The starting design is a 66-residue helical minibinder, set against a carbohydrate kinase PfkB domain-containing protein from Terriglobia. All structures and binding changes described here are computed, not measured.

Target: MISGARLLHIDGHDTPAVARAAEIARAHGIPVTVDVDTVYHGFDRVLPNIDYLITSSEFPPQWTNERDPFRALIMIQQEFGMKVAAMTLGAFGAIARMDGEFVYSPAFVVDCVDTTGAGDVFHGAFCYSILEGLKLRDALDFSNAMAALNCMEIGARGGIRDAAAARDLIATGQRRSKRDFVQRASS

Starting binder: MENFKNPDELLFALFDFIDEIKAKGEVSFDEILDLVSEKFGDKLKEYSEDILEVIEAYDKYHSERN

Modelled complex:
């Protein structure tokens, strides 16, 4: 029964059933996440009932007809009012919006062998982070770290058992961004 | 500058300004930060460090995707 679930995770398949499931979950206060890379027919029935949108940088422009994915992501959140609108940026990491705040999680510098499944690993790690009650920045950092570990191995085998390695990477790993510039500009 | 109560208004203005800067030629992230700080100054201080990280992400994304 949806009323007992802790989280409903949706992809783009079987849109009428997904739209109905999202409506029921929202009515019961169950968080709804969506991970999509492309626009599906009828998705205008799904988006009003989600809490967490996690997409590739290609989805927001396709939905909005705005070429810039950063502007497009803002426009989607304005249109549907979801709690978090996030997009992956490939080699640059991920960015998200929540409560008028913007969070950028830079990608980790790793010896990438195989990117297969990195998106799926990111999305699974993000759902795990929501269930664990992590704040947005921590959820994005964890998801990026898990995706980075997946890219260092052949095949899409990242998972929850790698959480300790992900926490180590977050604590000590090199990022593609120089965060010291942030402190200088904010003064 | 206008007082931005809606962070989306600030972001759109900021992205437009960065676009103008980049349209004039190649610029470093430090140069973008200096120009942005001059134009938006106190308004940036009203928003968290994350707005500056968004500027970094925006700059990098559009510089490398040419």
């Amino acid at each position: 029964m949806i009323s007992g679930a802790r989280l409903l995770h949706i992809d783009g398949h079987d849109t009428p059933a997904v739209a109905r499931a999202a409506e029921i979950a929202r009515a019961h206060g169950i968080p709804v996440t969506v991970d999509v890379d492309t626009v599906y027919h009828g998705f205008d029935r799904v988006l009003p009932n989600i809490d967490y949108l996690i997409t590739s940088s290609e989805f927001p422009p396709q939905w909005t007809n705005e070429r810039d994915p950063f502007r497009a992501l803002i426009m989607i959140q304005q249109e549907f009012g979801m709690k978090v609108a996030a997009m992956t940026l490939g080699a640059f990491g991920a960015i998200a919006r929540m409560d008028g705040e913007f969070v950028y999680s830079p990608a980790f510098v790793v010896d990438c062998v195989d990117t297969t499944g990195a998106g799926d690993v990111f999305h699974g790690a993000f759902c795990y982070s929501i269930l664990e009650g992590l704040k947005l920045r921590d959820a994005l950092d964890f998801s990026n770290a898990m995706a980075a570990l997946n890219c260092m191995e052949i095949g899409a085998r990242g998972g929850i058992r790698d959480a300790a390695a992900a926490r180590d990477l977050i604590a000590t790993g090199q990022r593609r961004s120089k965060r010291d510039f942030v402190q200088r500009a904010s003064s | 500058m206008e007082n931005f109560k809606n962070p989306d208004e600030l972001l759109f203005a900021l992205f437009d300004f960065i676009d103008e800067i980049k349209a004039k030629g190649e610029v470093s992230f430090d140069e973008i930060l200096d120009l942005v700080s001059e134009k938006f100054g106190d308004k940036l201080k009203e928003y968290s460090e994350d707005i500056l990280e968004v500027i970094e992400a925006y700059d990098k994304y559009h510089s490398e995707r040419n």

The binder's first helix lays Leu11, Phe12 and Phe15 across target Phe70, Ile74 and Phe102, while its Asp16 and Asp19 pair with target Arg71. The third helix runs past target Arg137 and Tyr104 to Phe92 and the loop around Ser177. Below, substituted residues are always the binder's, and the partners they touch are the target's.

Round 1 tries D50E and K60F. Asp50 touches Val103 and pairs with Arg137; Lys60 touches Phe92 and hydrogen-bonds to the Arg176 backbone. With both introduced, predicted affinity holds steady. Phe60 spreads over Phe92 and the loop, but Glu50 sits beside the like-charged Glu101, so a gain and a loss may cancel.

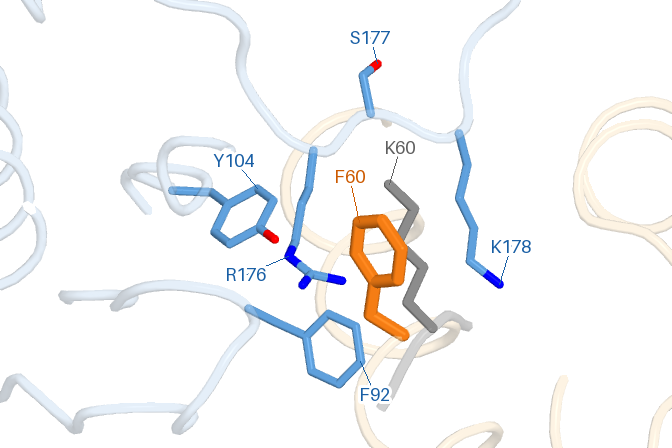
K60F near target Phe92 and Arg176, with the old side chain gray, the new one orange and target residues blue. In every panel, a dashed line is a polar contact in that particular model; only those that persist from model to model count as bonds in the text.

Round 2 changes the same two residues, with D50S and K60Q. The pair is predicted to make a better binder and becomes the running best. Ser50 hydrogen-bonds to the Phe102 backbone, and Gln60 keeps lysine's contacts while bonding to Tyr104. Neutral polar groups plausibly suit sites near acidic Glu101 and the basic loop, though either substitution could be responsible.

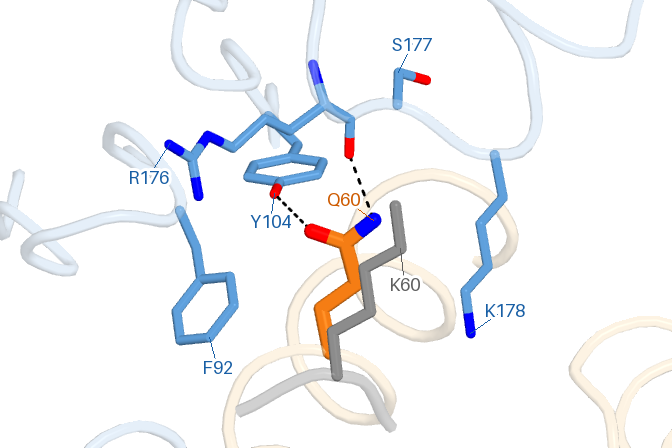
K60Q beside target Phe92, Tyr104 and Arg176.

Round 3 brings E49K and E64H. Glu49 only grazes Arg137 and Arg179, and Glu64 rests on Phe92. The model suggests affinity stays about where it was. Lys49 finds no lasting partner and His64 still meets Phe92, so little seems to be at stake.

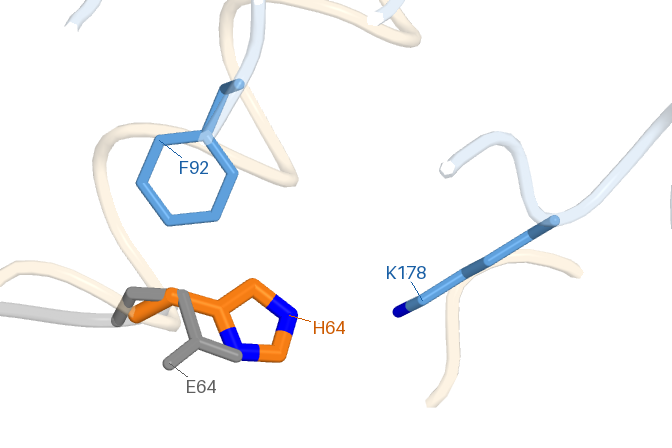
E64H with target Phe92 and Lys178.

Round 4 combines F29M, Y58F, Q60T and E64I. Phe29, on the second helix, leans on Lys178 and Arg179; Tyr58 hydrogen-bonds to Arg71; Gln60 and Glu64 share Phe92. The computed affinity trails that of the running best. Thr60 and Ile64 reach Phe181, but Met29 only brushes Lys178 and the hydrogen bonds from positions 58 and 60 disappear, which probably outweighs the new packing.

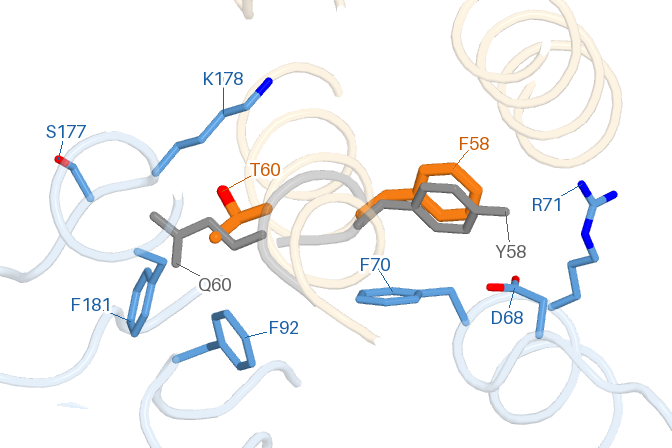
Q60T and Y58F among target Phe70, Arg71, Phe92 and Phe181.

Round 5 tries F29L, D59F, Q60F and H62K. Phe29 and Gln60 hold the loop, Asp59 pairs with Lys178, and His62 hydrogen-bonds to Asp68. Predicted binding is far weaker. Lys62 pairs with Asp68, but Leu29 and Phe59 lose steady contact and Phe60 offers only packing. A loosened hold on the basic loop is a likely cause.

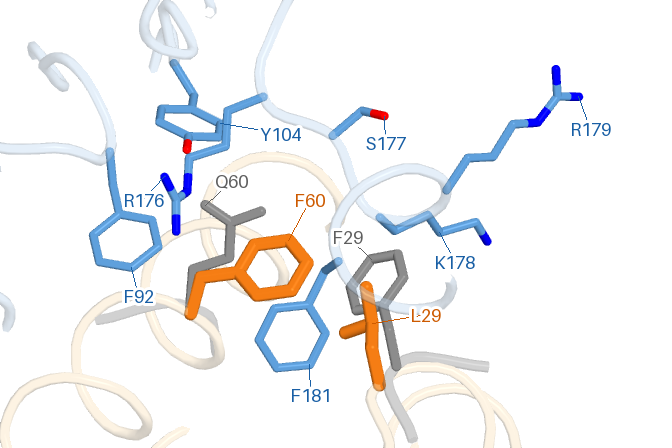
Q60F and F29L near target Phe92, Lys178 and Arg179.

Round 6 makes P7K, K24E, V54A and Q60L. Pro7 and Lys24 have no regular partners, Val54 sits against Ile95 and Phe102, and Gln60 bonds to Tyr104 and Arg176. With these introduced, modelled affinity hardly moves. Lys7 pairs with Glu101, Ala54 loses Ile95, and Leu60 lies against Phe92, Tyr104 and Lys178, perhaps compensating for the lost hydrogen bonds.

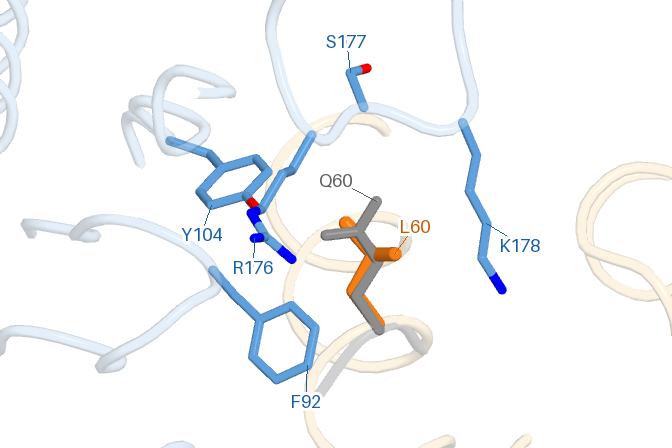
Q60L beside target Phe92, Tyr104 and Lys178.

Round 7 tests F15A and E56P. Phe15 covers Phe70, Arg71 and Ile74; Glu56 hydrogen-bonds to Ser177 and the Lys178 backbone and pairs with Arg179. The result is predicted to be a far poorer binder. No reliable placement emerges, so new contacts are unknown. Removing an interface ring and putting proline in a helix could each do the damage.

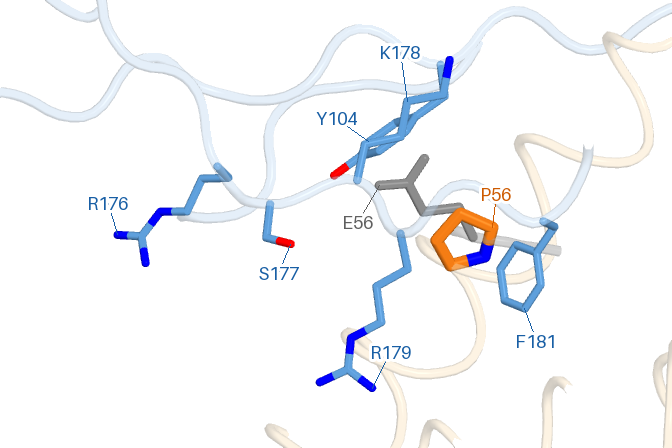
E56P with target Ser177, Lys178 and Arg179.

Round 8 introduces L11F and D16E. Leu11 touches Ile74 and Phe102, and Asp16 forms a salt bridge with Arg71. The model leaves affinity roughly where it was. Phe11 keeps only Phe102 and Glu16 scarcely reaches Arg71, but extra packing by binder Phe15 and Val54 may make up the difference.

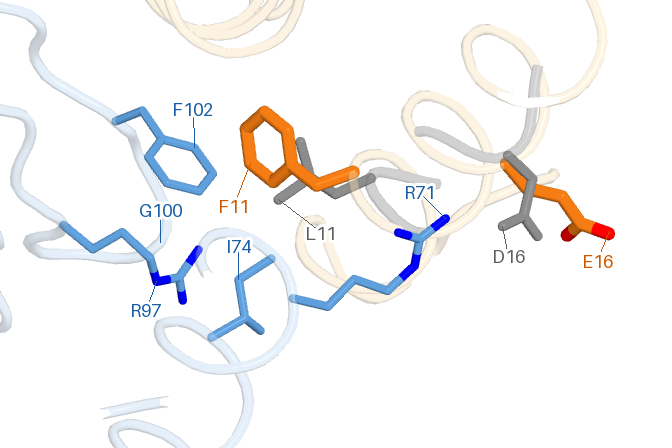
L11F and D16E near target Arg71, Ile74 and Phe102.

Round 9 combines F12Y, E49Y, E53D and Y61R. Phe12 lies on Arg71 and Ile74, Glu49 is peripheral, Glu53 pairs with Arg137 and Arg179, and Tyr61 nestles against Pro69, Phe70 and Leu89. Expected affinity falls far short of the running best, and the binder cannot be placed with confidence. Arginine in that nonpolar patch is a reasonable suspect, but is not tested alone.

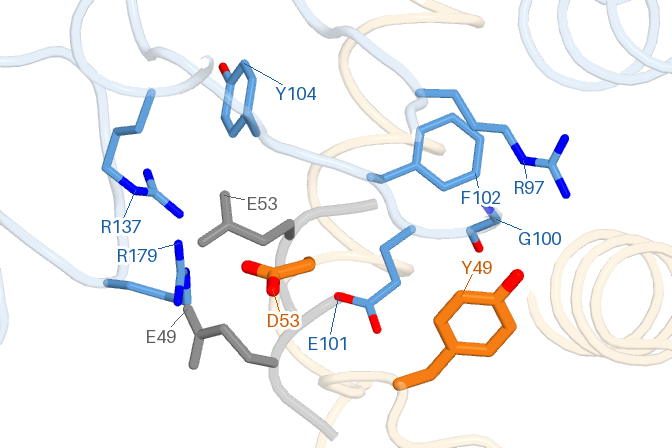
E53D and E49Y, overlaid on the earlier design's pose, near target Tyr104, Arg137 and Arg179.

Round 10 tries F12W, D19N, F29K and E56L. Phe12 and Asp19 engage Arg71, while Phe29 and Glu56 engage the loop. Computed binding is much weaker. The binder shifts, Trp12 reaches Met75, Asn19 loses the salt bridge, Lys29 has no stable partner, and Leu56 meets only Phe181. Giving up two acids that face arginines probably contributes.

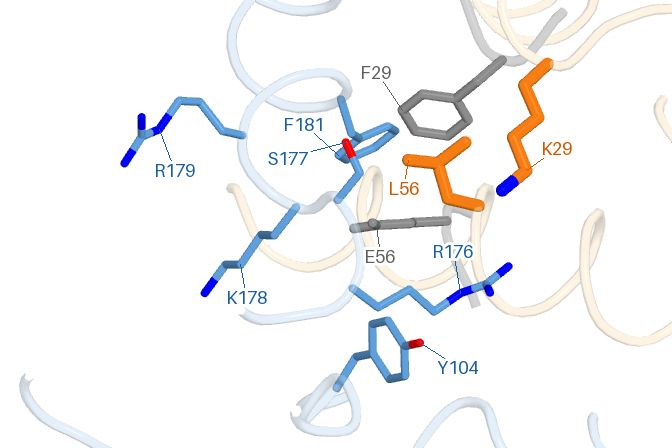
E56L and F29K near target Lys178, Arg179 and Phe181.

Round 11 repeats V54A and Q60L alone, where valine touches Ile95 and Phe102 and glutamine bonds to Tyr104 and Arg176. With the pair introduced, predicted affinity holds steady. Their contacts match round 6, suggesting that the Lys7 salt bridge there is not hiding a sizeable penalty.

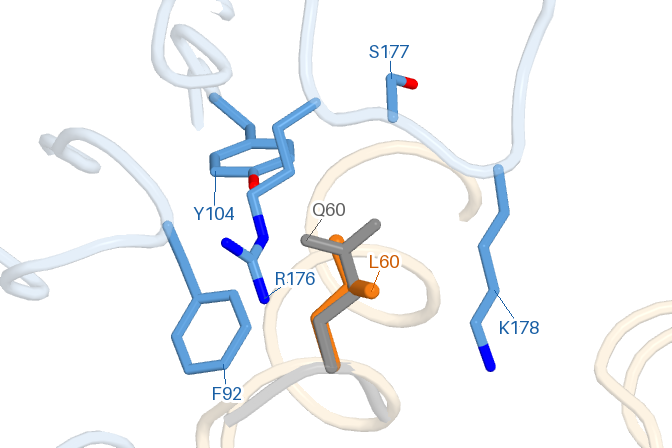
Q60L among target Phe92, Tyr104 and Lys178.

Round 12 makes F12Y and E56D, at the ring on Arg71 and Ile74 and the acid gripping the loop. The binder is predicted to be essentially unchanged. Tyr12 adds a hydrogen bond to Gln78; Asp56 loses the Arg179 salt bridge but keeps the loop hydrogen bonds, which may be what matters most there.

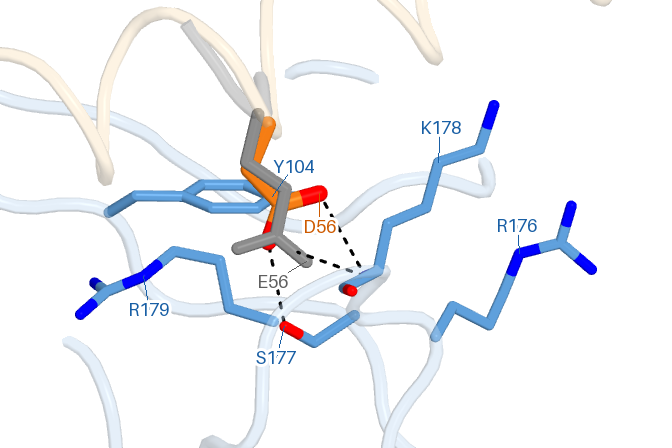
E56D beside target Ser177, Lys178 and Arg179.

Round 13 brings F12I, E53D, Y58S and E64D. Phe12 and Tyr58 both contact Arg71, Glu53 bridges Arg137 and Arg179, and Glu64 touches Phe92. The model suggests lower affinity than before. Ile12 only skims its partners, Ser58 loses the Arg71 bond, and Asp53 loses Arg179, while Asp64 keeps Phe92. Removing two rings around Arg71 seems the likeliest cost.

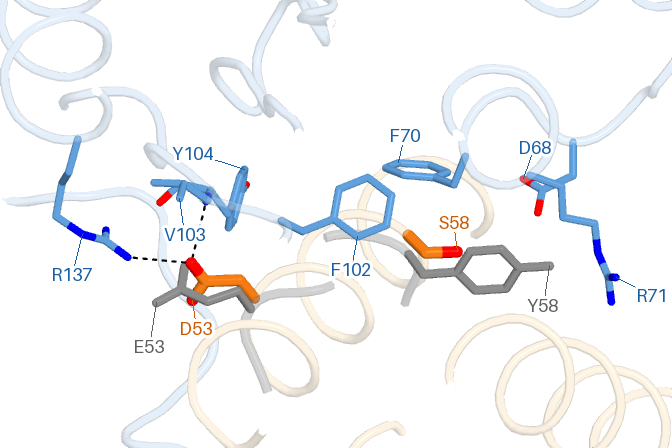
E53D and Y58S with target Phe70, Arg71, Tyr104 and Arg137.

Round 14 tests V54I and A57D. Val54 meets Ile95 and Phe102, and Ala57 tucks against Phe70 and Tyr104. Modelled affinity trails the running best. The binder shifts, Ile54 loses Ile95, and Asp57 presses a charge against two aromatic rings, where shedding its water is probably expensive.

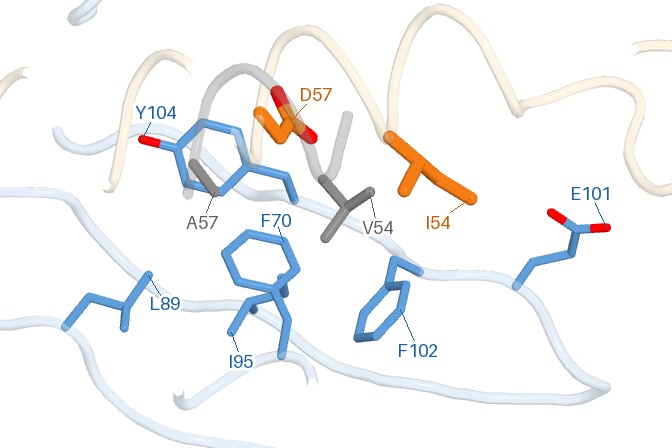
A57D and V54I near target Phe70, Ile95, Phe102 and Tyr104.

Round 15 combines D8L, F12D, E56W and Q60L. Asp8 bonds to Gln78 and Arg97, Phe12 covers Arg71 and Ile74, and Glu56 and Gln60 hydrogen-bond to the loop. Predicted binding is far weaker. In a shifted pose, Leu8 meets Arg71 and Met75, Asp12 pairs with Arg71 as binder Asp19 lets go, and Trp56 and Leu60 merely pack. Losing polar anchors on both helices may explain it.

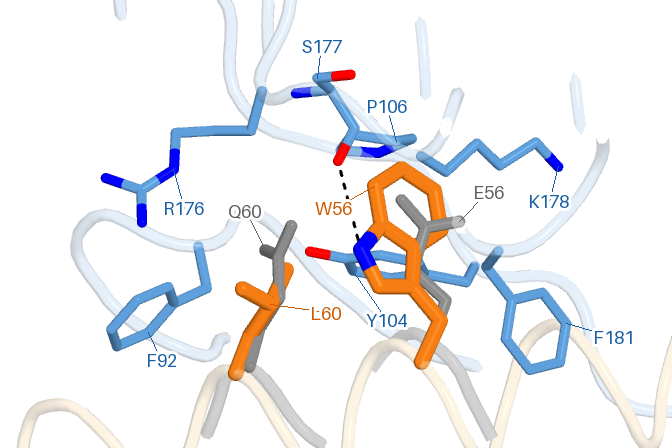
E56W and Q60L near target Phe92, Tyr104, Arg176 and Ser177.

Round 16 tries L11V, L14I, K22Y and E53D. Leu11 touches Ile74 and Phe102, Leu14 and Lys22 lack steady partners, and Glu53 bonds to Arg137, Arg179 and the Tyr104 backbone. With these introduced, predicted affinity rises, making this the running best. Asp53 keeps those bonds and packs against Val103 instead of Phe102, Val11 keeps only Phe102, and Ile14 and Tyr22 stay off the target. Binder Ser63 gains a bond to Lys178, while Gln60 loses its bond to Tyr104. These contacts do not clearly explain the gain.

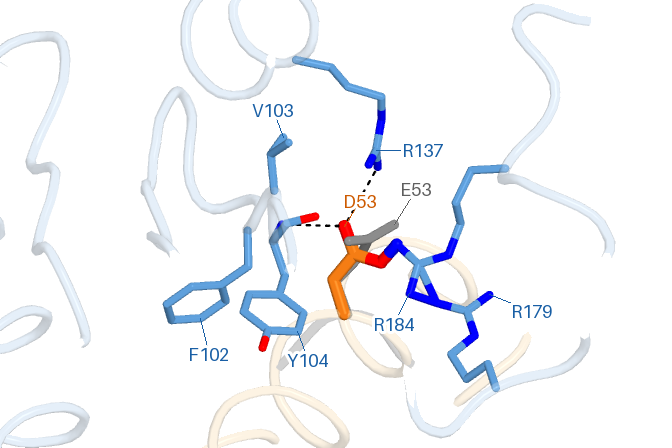
E53D among target Val103, Tyr104, Arg137 and Arg179.

Round 17 makes S50F, Y58H, S63P and E64D. Ser50, Tyr58 and Ser63 hydrogen-bond to Phe102, Arg71 and Lys178 respectively, and Glu64 rests on Phe92. Against the new running best, this is predicted to be a much poorer binder. All those interactions go, although Phe50 lies against Glu101 and Phe102 and His58 bonds to Asp68. The lost bonds, and perhaps proline disturbing the helix end, could account for it.

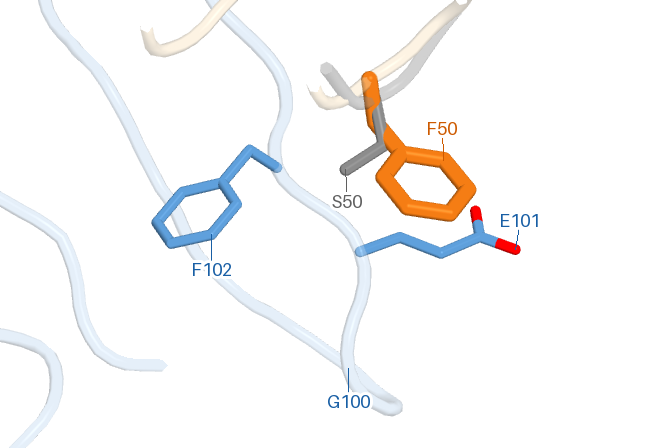
S50F beside target Gly100, Glu101 and Phe102.

The best design overall comes from round 16. It carries L11V, L14I, K22Y, D50S, E53D and K60Q, has a confidently modelled interface, and is predicted to bind better than the start.

Final binder: MENFKNPDELVFAIFDFIDEIYAKGEVSFDEILDLVSEKFGDKLKEYSESILDVIEAYDQYHSERN

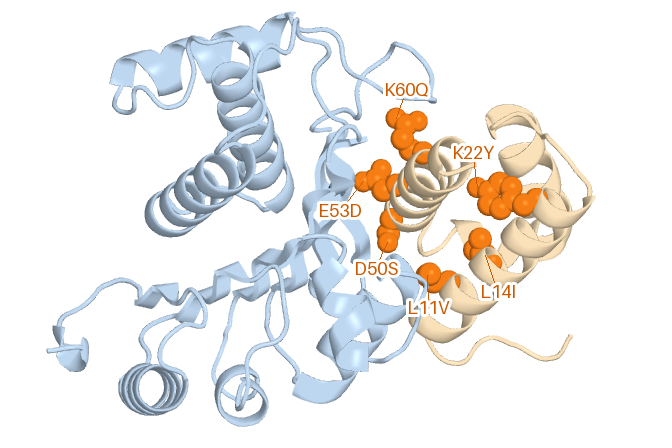
The final complex, with the target pale blue, the binder pale orange and side chains that differ from the start as orange spheres.

For this target, the predictions favor a nonpolar center edged with acids and hydrogen bonds, though every round changes several residues, so individual roles are inferred. Keep binder aromatics at 12, 15, 58 and 61 around target Phe70 and Arg71, and Phe29 against the basic loop. Small nonpolar side chains suit binder positions 54 and 57. Acids are favored at 8, facing target Arg97; at 19, facing Arg71; at 53, facing Arg137 and Arg179; and at 56 and 59, facing the loop. The best design has serine at 50 and glutamine at 60, although leucine at 60 appears tolerated, as does some variation at 11.

The predictions disfavor combinations that trade those acids for hydrophobic residues, strip away the interface rings, put charge at binder positions 57 or 61, or place proline in the third helix.